Scientist: A tyrosine stands out on this target, an exosome protein from unclassified Candidatus Hadarchaeia, where it sits on a helix at the site a 64-residue minibinder is modelled to cover.

The target sequence, possibly a single domain, is MKTEKFPFRSAIISTLVHATEDERKVLRSLQTLCPGEIKVRRQVLKGHYGNPITSLSFSIKQRGLLRELWSGIAEKLKKEDMERLSSIAPERIDEDCRFYLRFDKQMAYAGLLSLAESGDVVHVRFKVSAFPSKREVALKLVKEFIEETLKNMEKKREHA

The starting binder is MSEEEAKELLRKFLGALGFNAEKIIEELKRMSPEEKERYKERIRREAKDPYDKEYVEFAEEFLA

Predicted starting complex, target first:
């Protein structure tokens, strides 16, 4: 019997490299979210205007690495942003039980995470293990998990 | 080196990459002394290539 409710089954983390950007620096932004040694997939895309855009991504299906991904987000994201995440979660979960986060790409280069609504971002998409597979079930699981994360952050601060 | 000199070096480094450095610099300035020490230790630990290590040097000088 499980005594802990970790709600994510997989994740895809991705960002775009625009023609004017240094790809190695954008890769660094993506790697701020990367737990351990994971191979980054690189794909060159055609833009509608002929300007090339490169997609950099990695995916995680291993439970231990997924926990490390989330733990890293909690460590690098400001507490205020974690608190705000619970309130915006309803807007970030789709009918396929996917949970979406977007982080400022420039801040991520510096190893800092800051929530972004749009623009030039590092995208994180979690698949939520909802049973039954309904959005409202996924939302409940994600909100509960965010609350548990916030409680653990408070305990860690007290122990410091 | 002075704080302004260290800031301009960091700004130049980030700007050469096409980034607007101001958001990053402002966040680094808002850190408490304890936050600065934790951040420096973390970026030092996570640096893997020469560009990462160069960023660490500029950031550490700015945060000194």
């Amino acid at each position: 019997m499980k005594t802990e409710k970790f709600p994510f089954r997989s994740a895809i983390i991705s960002t775009l490299v625009h023609a004017t950007e240094d790809e190695r620096k954008v890769l660094r932004s993506l790697q701020t979210l990367c737990p351990g040694e994971i191979k980054v997939r690189r794909q060159v895309l055609k833009g509608h205007y002929g300007n090339p855009i490169t997609s950099l991504s990695f995916s995680i299906k291993q439970r231990g690495l997924l926990r490390e991904l989330w733990s890293g987000i909690a460590e690098k994201l400001k507490k205020e942003d974690m608190e705000r995440l619970s309130s915006i979660a309803p807007e970030r979960i789709d009918e396929d039980c996917r949970f979406y986060l977007r982080f400022d790409k420039q801040m991520a280069y510096a190893g800092l995470l800051s929530l972004a609504e749009s623009g030039d971002v590092v995208h994180v998409r979690f698949k939520v293990s909802a049973f039954p597979s309904k959005r409202e079930v996924a939302l409940k699981l994600v909100k509960e998990f965010i609350e548990e994360t916030l409680k653990n952050m408070e305990k860690k601060r007290e122990h410091a | 080196m002075s704080e302004e000199e260290a800031k301009e070096l960091l700004r130049k480094f980030l700007g050469a990459l096409g980034f607007n450095a101001e958001k990053i610099i402002e966040e680094l300035k808002r850190m408490s002394p304890e936050e600065k020490e934790r951040y420096k230790e973390r970026i030092r630990r996570e640096a893997k290539d020469p560009y990462d290590k160069e960023y660490v040097e500029f950031a550490e000088e700015f945060l000194a």

How do they meet?

Colleague: All structures here are predicted, and each verdict on binding is computed from them rather than measured. That tyrosine is target Y109, and binder F13, L14, F19 and Y55 gather around it. The binder's second helix lies against target M107, while its third reaches the stretch from A110 to L112.

Scientist: What does Y39W do in the binder's third helix?

Colleague: It gives a poorer predicted binder. Y39 hydrogen-bonds to the backbone of target A110 and rests against L112, whereas the tryptophan variant has no reliable placement on the target. The larger ring, which lacks the hydroxyl, may not fit there.

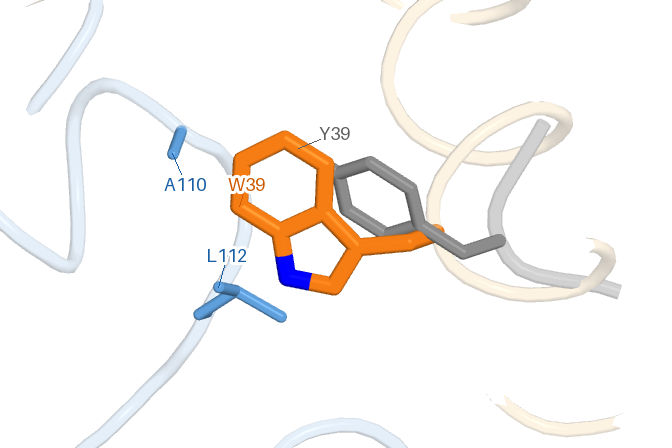
Y39W overlaid on the earlier pose near target A110 and L112, with the old side chain gray, the new one orange and target residues blue. Here and below, any dashes link polar atoms that lie close in one sampled model; the discussion ignores those that don't recur across predictions.

Scientist: And E46A, in the loop after that helix?

Colleague: Predicted affinity is lower. Binder E46 forms salt bridges with target R28 and K76, and with alanine the complex becomes uncertain. Charge pairing may help this particular sequence, but alanine could also alter the loop's shape. The starting design remains the parent sequence.

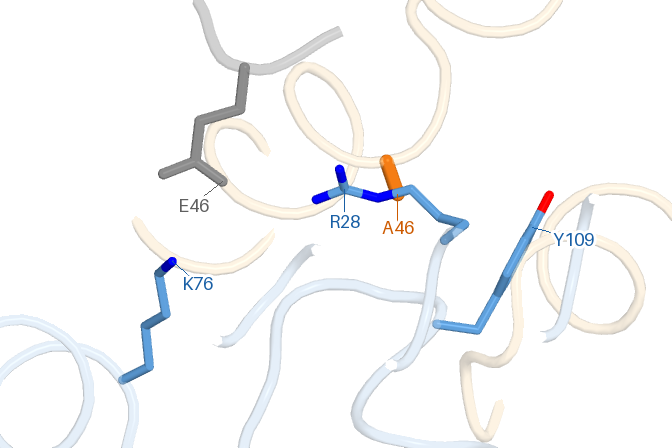
E46A overlaid on the earlier pose, with target R28, K76 and Y109.

Scientist: What about D49Y and Y51W together, further along the loop?

Colleague: The pair is favored by the calculation and enters the parent sequence. Binder D49 has no lasting contact, while Y49 grazes target Q31. Binder Y51 lies against target R24 and K25, and W51 stays on R24 and hydrogen-bonds to its backbone. Elsewhere, binder F13 leaves target Y109 and binder I24 leaves Q106. Larger aromatic groups may help the loop reach the target helix, but neither substitution can take the credit alone.

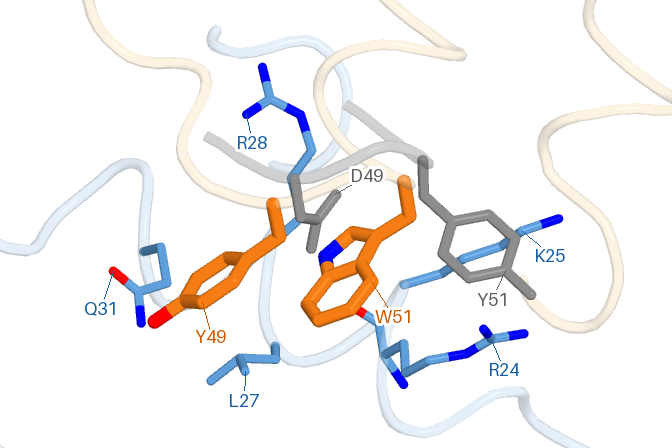
D49Y and Y51W beside target R24, K25, R28 and Q31.

Scientist: How does E27R fare in the binder's second helix?

Colleague: This variant is a better predicted binder, so R27 is carried forward. Like glutamate, arginine lies along target K78, M107 and L112, but it adds hydrogen bonds to the backbone of K76 and L113. Its guanidinium can donate to backbone carbonyls, as a carboxylate cannot, which plausibly helps in this background.

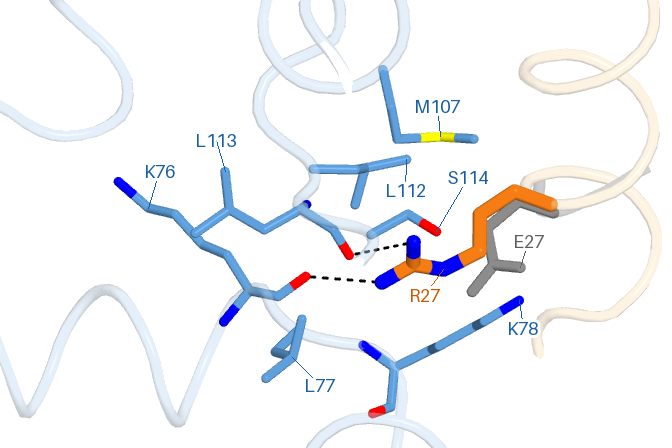
E27R among target K76, K78, M107, L112 and L113.

Scientist: What happens with E46P in the binder's loop?

Colleague: Predicted affinity is higher, and proline joins the parent sequence. The salt bridge from E46 to target K76 goes, and P46 makes no persistent contact. However, binder Y49 now settles against target L27 and forms backbone hydrogen bonds with R28 and Q31. Binder F13, N20 and R42 lose polar links to target K25, Q106 and E75, respectively. Proline restricts the backbone, so it may hold the loop in a useful shape. An acid is evidently not required here.

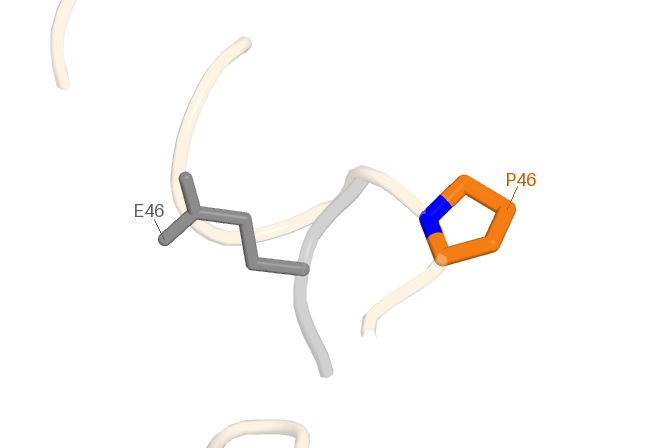
E46P with the old binder overlaid on the new pose and no target residue near enough to draw.

Scientist: And K7E, in the binder's first helix?

Colleague: It makes a far better predicted binder and is kept. Neither residue has a steady contact with the target. Elsewhere, binder L17 moves from target Q106 to K25, binder F19 gains packing against Q106 and Y109, and binder N20 loses contacts with D104 and Q106. An acid might suit a site rich in lysine and arginine, but the contacts do not really explain so large a gain.

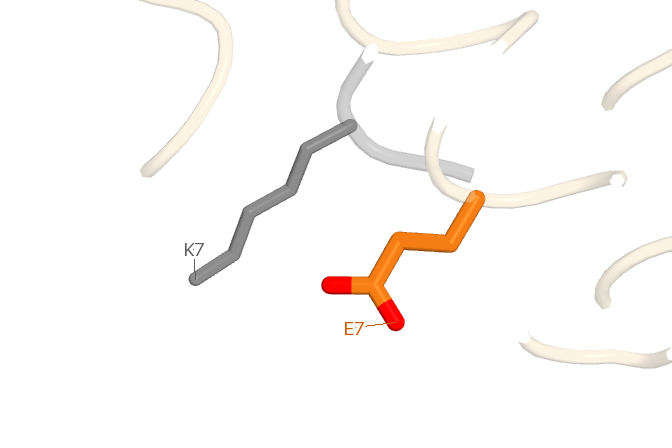
K7E with the old binder overlaid on the new pose and no target residue within drawing range.

Scientist: Suppose the binder takes both N20H and R27Q?

Colleague: That combination is disfavored by the calculation. In the loop after the first helix, H20 keeps the backbone hydrogen bond to target Q106. Q27 retains arginine's packing but loses its bonds to the backbone of target K76 and L113. Binder K23 also loses a hydrogen bond to Q106, and binder M31 comes away from L112. Either substitution could be responsible.

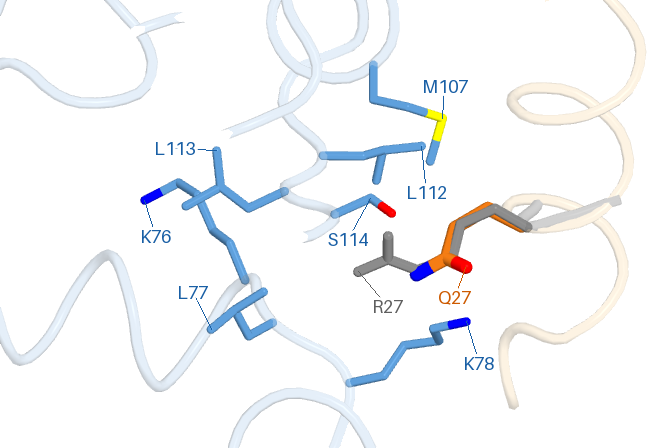
R27Q with target K76, K78, M107, L112 and L113.

Scientist: What of K23Y with Y39F, in the binder's second and third helices?

Colleague: Predicted affinity is far lower. In the parent sequence, K23 forms a salt bridge with target D104, hydrogen-bonds to Q106 and lies against Q106 and M107, while Y39 bonds to the A110 backbone. The variant yields no trustworthy complex. It removes both a positive charge and the hydroxyl at position 39, and their effects cannot be separated.

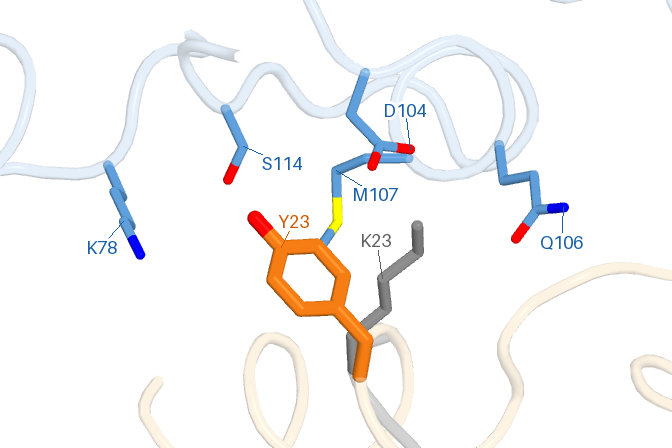
K23Y overlaid on the earlier pose, near target D104, Q106 and M107.

Scientist: How about F19L, in the binder's first loop?

Colleague: The result is a much poorer predicted binder. F19 rests on target Q106 and Y109. Leucine still touches both, and K25 too, but binder K23 loses its hydrogen bond and packing with Q106. The flat ring may fill this spot in a way that also supports neighboring contacts, which a branched side chain does not reproduce.

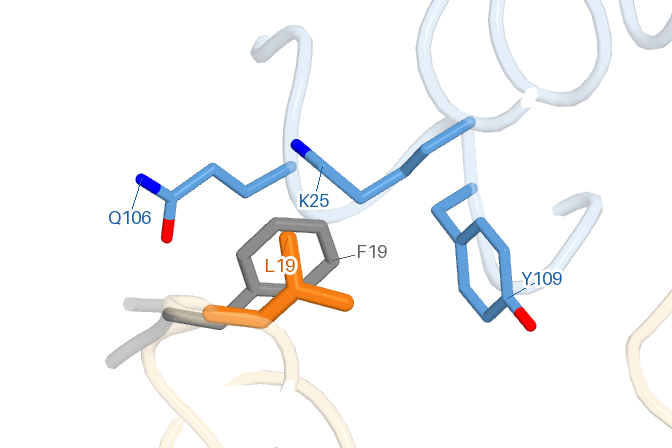
F19L beside target K25, Q106 and Y109.

Scientist: What does D52Y do, in the loop before the binder's fourth helix?

Colleague: The calculation strongly disfavors it. D52 lies against target K25 and forms a salt bridge with it, and also has side-chain and backbone hydrogen bonds with Y109. With tyrosine, no dependable arrangement emerges. A bulky neutral ring probably cannot stand in for a compact acid between these partners.

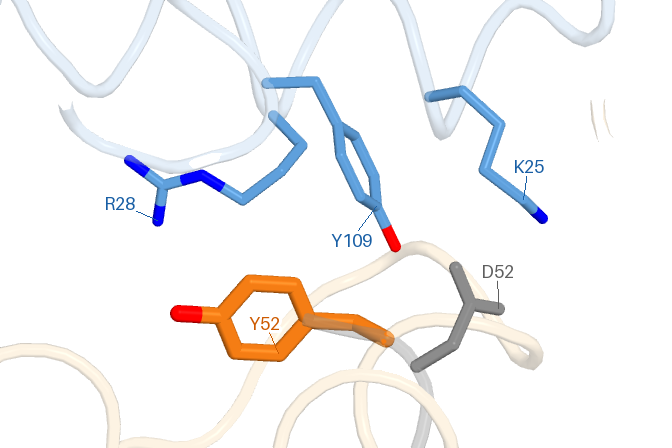
D52Y overlaid on the earlier pose, with target K25, R28 and Y109.

Scientist: And R27E, which restores the binder's original residue?

Colleague: Predicted affinity is about the same, and the parent sequence keeps arginine. Glutamate still lies on target K78 and M107 but gives up L112 and the backbone bonds to K76 and L113. Binder M31 also leaves L112, and binder R30 comes near the like-charged target K78. The contacts do not explain why this costs so little. Arginine's earlier advantage seems to depend on the rest of the sequence.

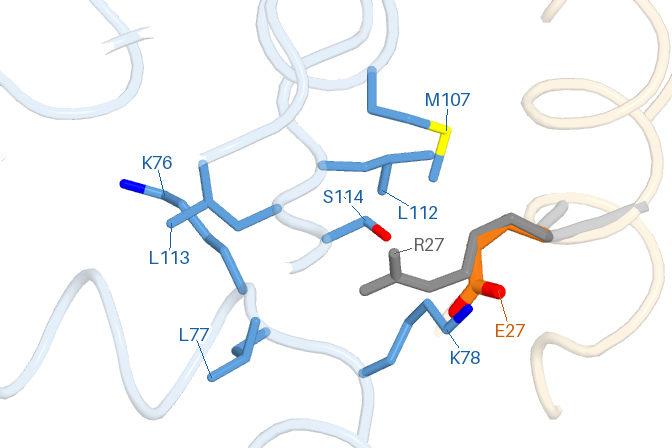
R27E among target K76, K78, M107, L112 and L113.

Scientist: What comes of W51F in the binder's loop?

Colleague: It is a comparable predicted binder, and W51 stays. In the current parent sequence, tryptophan contacts target R28, Y109 and A110 and hydrogen-bonds to the Y109 backbone. Phenylalanine contacts R28, A110 and G111 without that bond. Binder A47 gains contact with target Q31, while binder D52 loses its backbone bond to Y109. Aromatic packing may be enough at position 51.

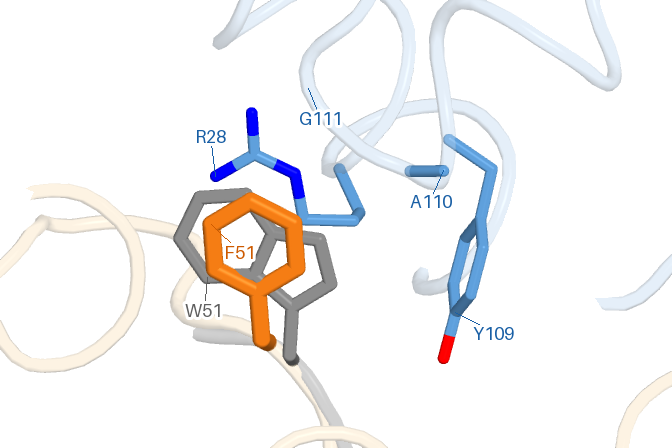
W51F with target R28, Y109, A110 and G111.

Scientist: And Y49L, in the same loop?

Colleague: Predicted affinity is much lower. Binder Y49 lies on target L27 and Q31, with backbone hydrogen bonds to R28 and Q31. Leucine packs against all these residues but loses the bond to Q31, and binder D52 loses its backbone bond to Y109. That second loss is tolerated with W51F, so the fit of the tyrosine against this target helix seems the likelier explanation.

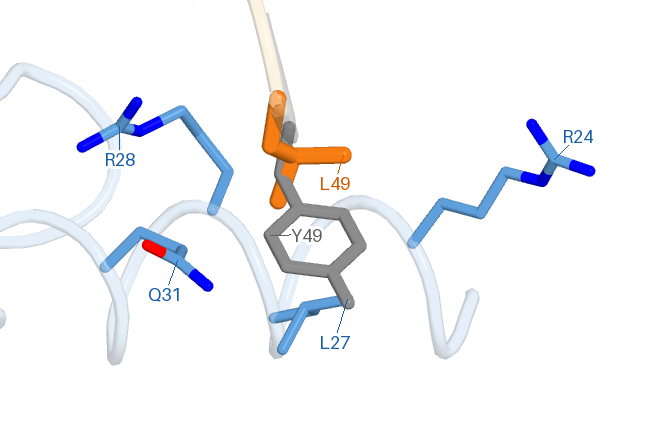
Y49L beside target R24, L27, R28 and Q31.

Scientist: How does the binder respond to Y39K?

Colleague: It becomes a far poorer predicted binder. Y39 packs against target A110 and L112 and bonds to the A110 backbone, while the lysine variant cannot be placed with confidence. Lysine can donate hydrogen bonds, but a flexible, charged chain is probably a poor match for this nonpolar patch.

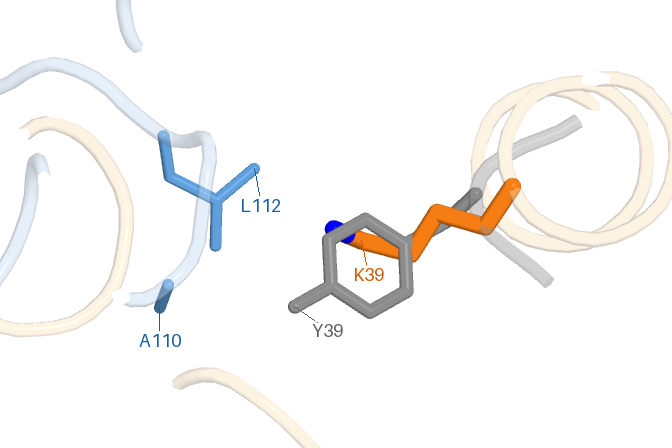
Y39K overlaid on the earlier pose, with target A110 and L112.

Scientist: What about D52N in the binder's loop?

Colleague: This substitution is heavily disfavored by the calculation. The parent's aspartate links target K25 and Y109, and with asparagine there is no convincing docked structure. Asparagine is nearly the same size and can still hydrogen-bond, which suggests that the negative charge beside K25 is what matters.

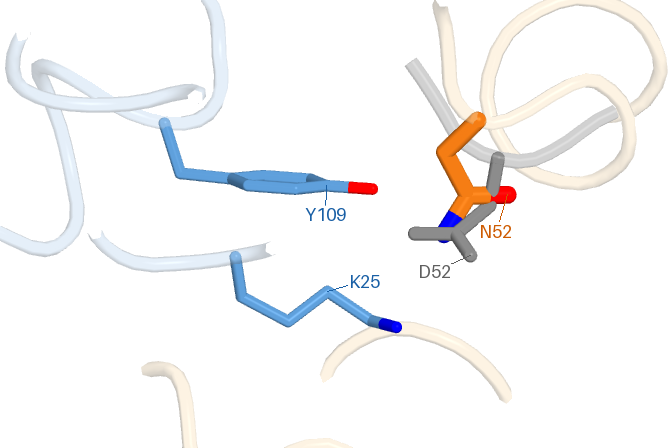
D52N overlaid on the earlier pose, with target K25 and Y109.

Scientist: And Y39V in the binder's third helix?

Colleague: Predicted affinity is far lower. Valine only brushes target L112, without tyrosine's packing or hydrogen bond at A110. The binder shifts, losing the hydrogen bond from its K23 to Q106, the packing of W51 on A110 and the backbone bond from D52 to Y109. Valine seems too short to keep this helix seated.

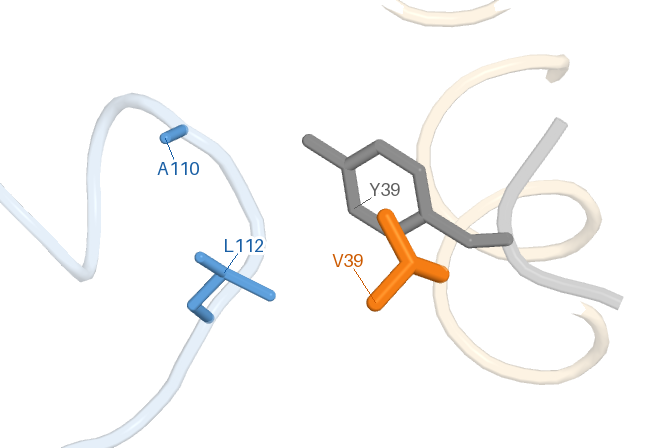
Y39V near target A110 and L112.

Scientist: What happens when G18A, in the binder's first loop, accompanies R27Q?

Colleague: Together they give a much poorer predicted binder. G18 lightly touches target Q106, whereas A18 has no stable contact. Q27 keeps its packing but lacks the backbone bonds to target K76 and L113. Binder K23 loses its hold on Q106, and binder M31 leaves L112. Since glutamate is tolerated at position 27, the loop may need glycine's conformational freedom, but no variant tests G18A alone.

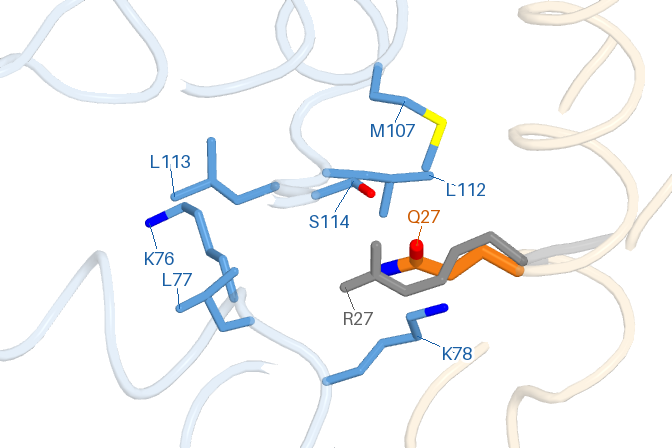
R27Q beside target K76, K78, M107, L112 and L113.

Scientist: Which design comes out best overall?

Colleague: The one carrying K7E, E27R, E46P, D49Y and Y51W. It is a far better predicted binder than the start, with a confidently modelled interface.

Its sequence is MSEEEAEELLRKFLGALGFNAEKIIERLKRMSPEEKERYKERIRRPAKYPWDKEYVEFAEEFLA

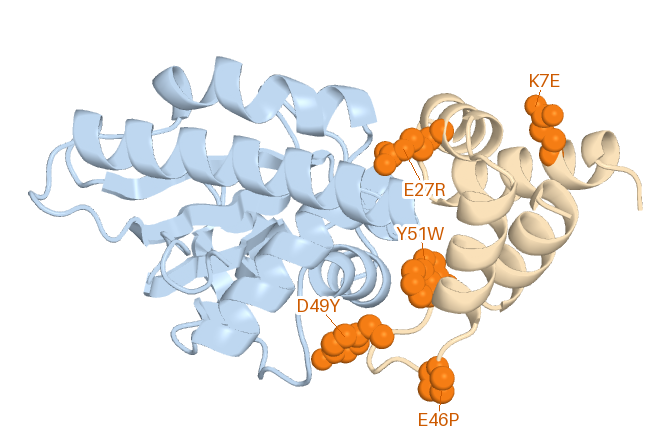
The whole final complex, with the target pale blue, the binder pale orange and side chains that differ from the start as orange spheres.

Scientist: So what does this target want from a binder?

Colleague: The predictions favor aromatic packing combined with well-placed polar groups around target Y109. On the binder, that means phenylalanine at 19 against target Q106 and Y109, tyrosine at 39 against A110 and L112, tyrosine at 49 along L27 and Q31, and aspartate at 52 between K25 and Y109. They also favor proline at 46 and glutamate at 7, although neither steadily touches the target. Binder K23, which pairs with target D104, and binder G18 look worth keeping, but each changes only alongside another substitution.

There is more freedom at binder position 51, where tryptophan or phenylalanine serves, and at 27, where arginine and glutamate are comparable in the final background. The predictions argue against leucine in place of the rings at 19 and 49, against tryptophan, lysine or valine at 39, and against removing the negative charge at 52.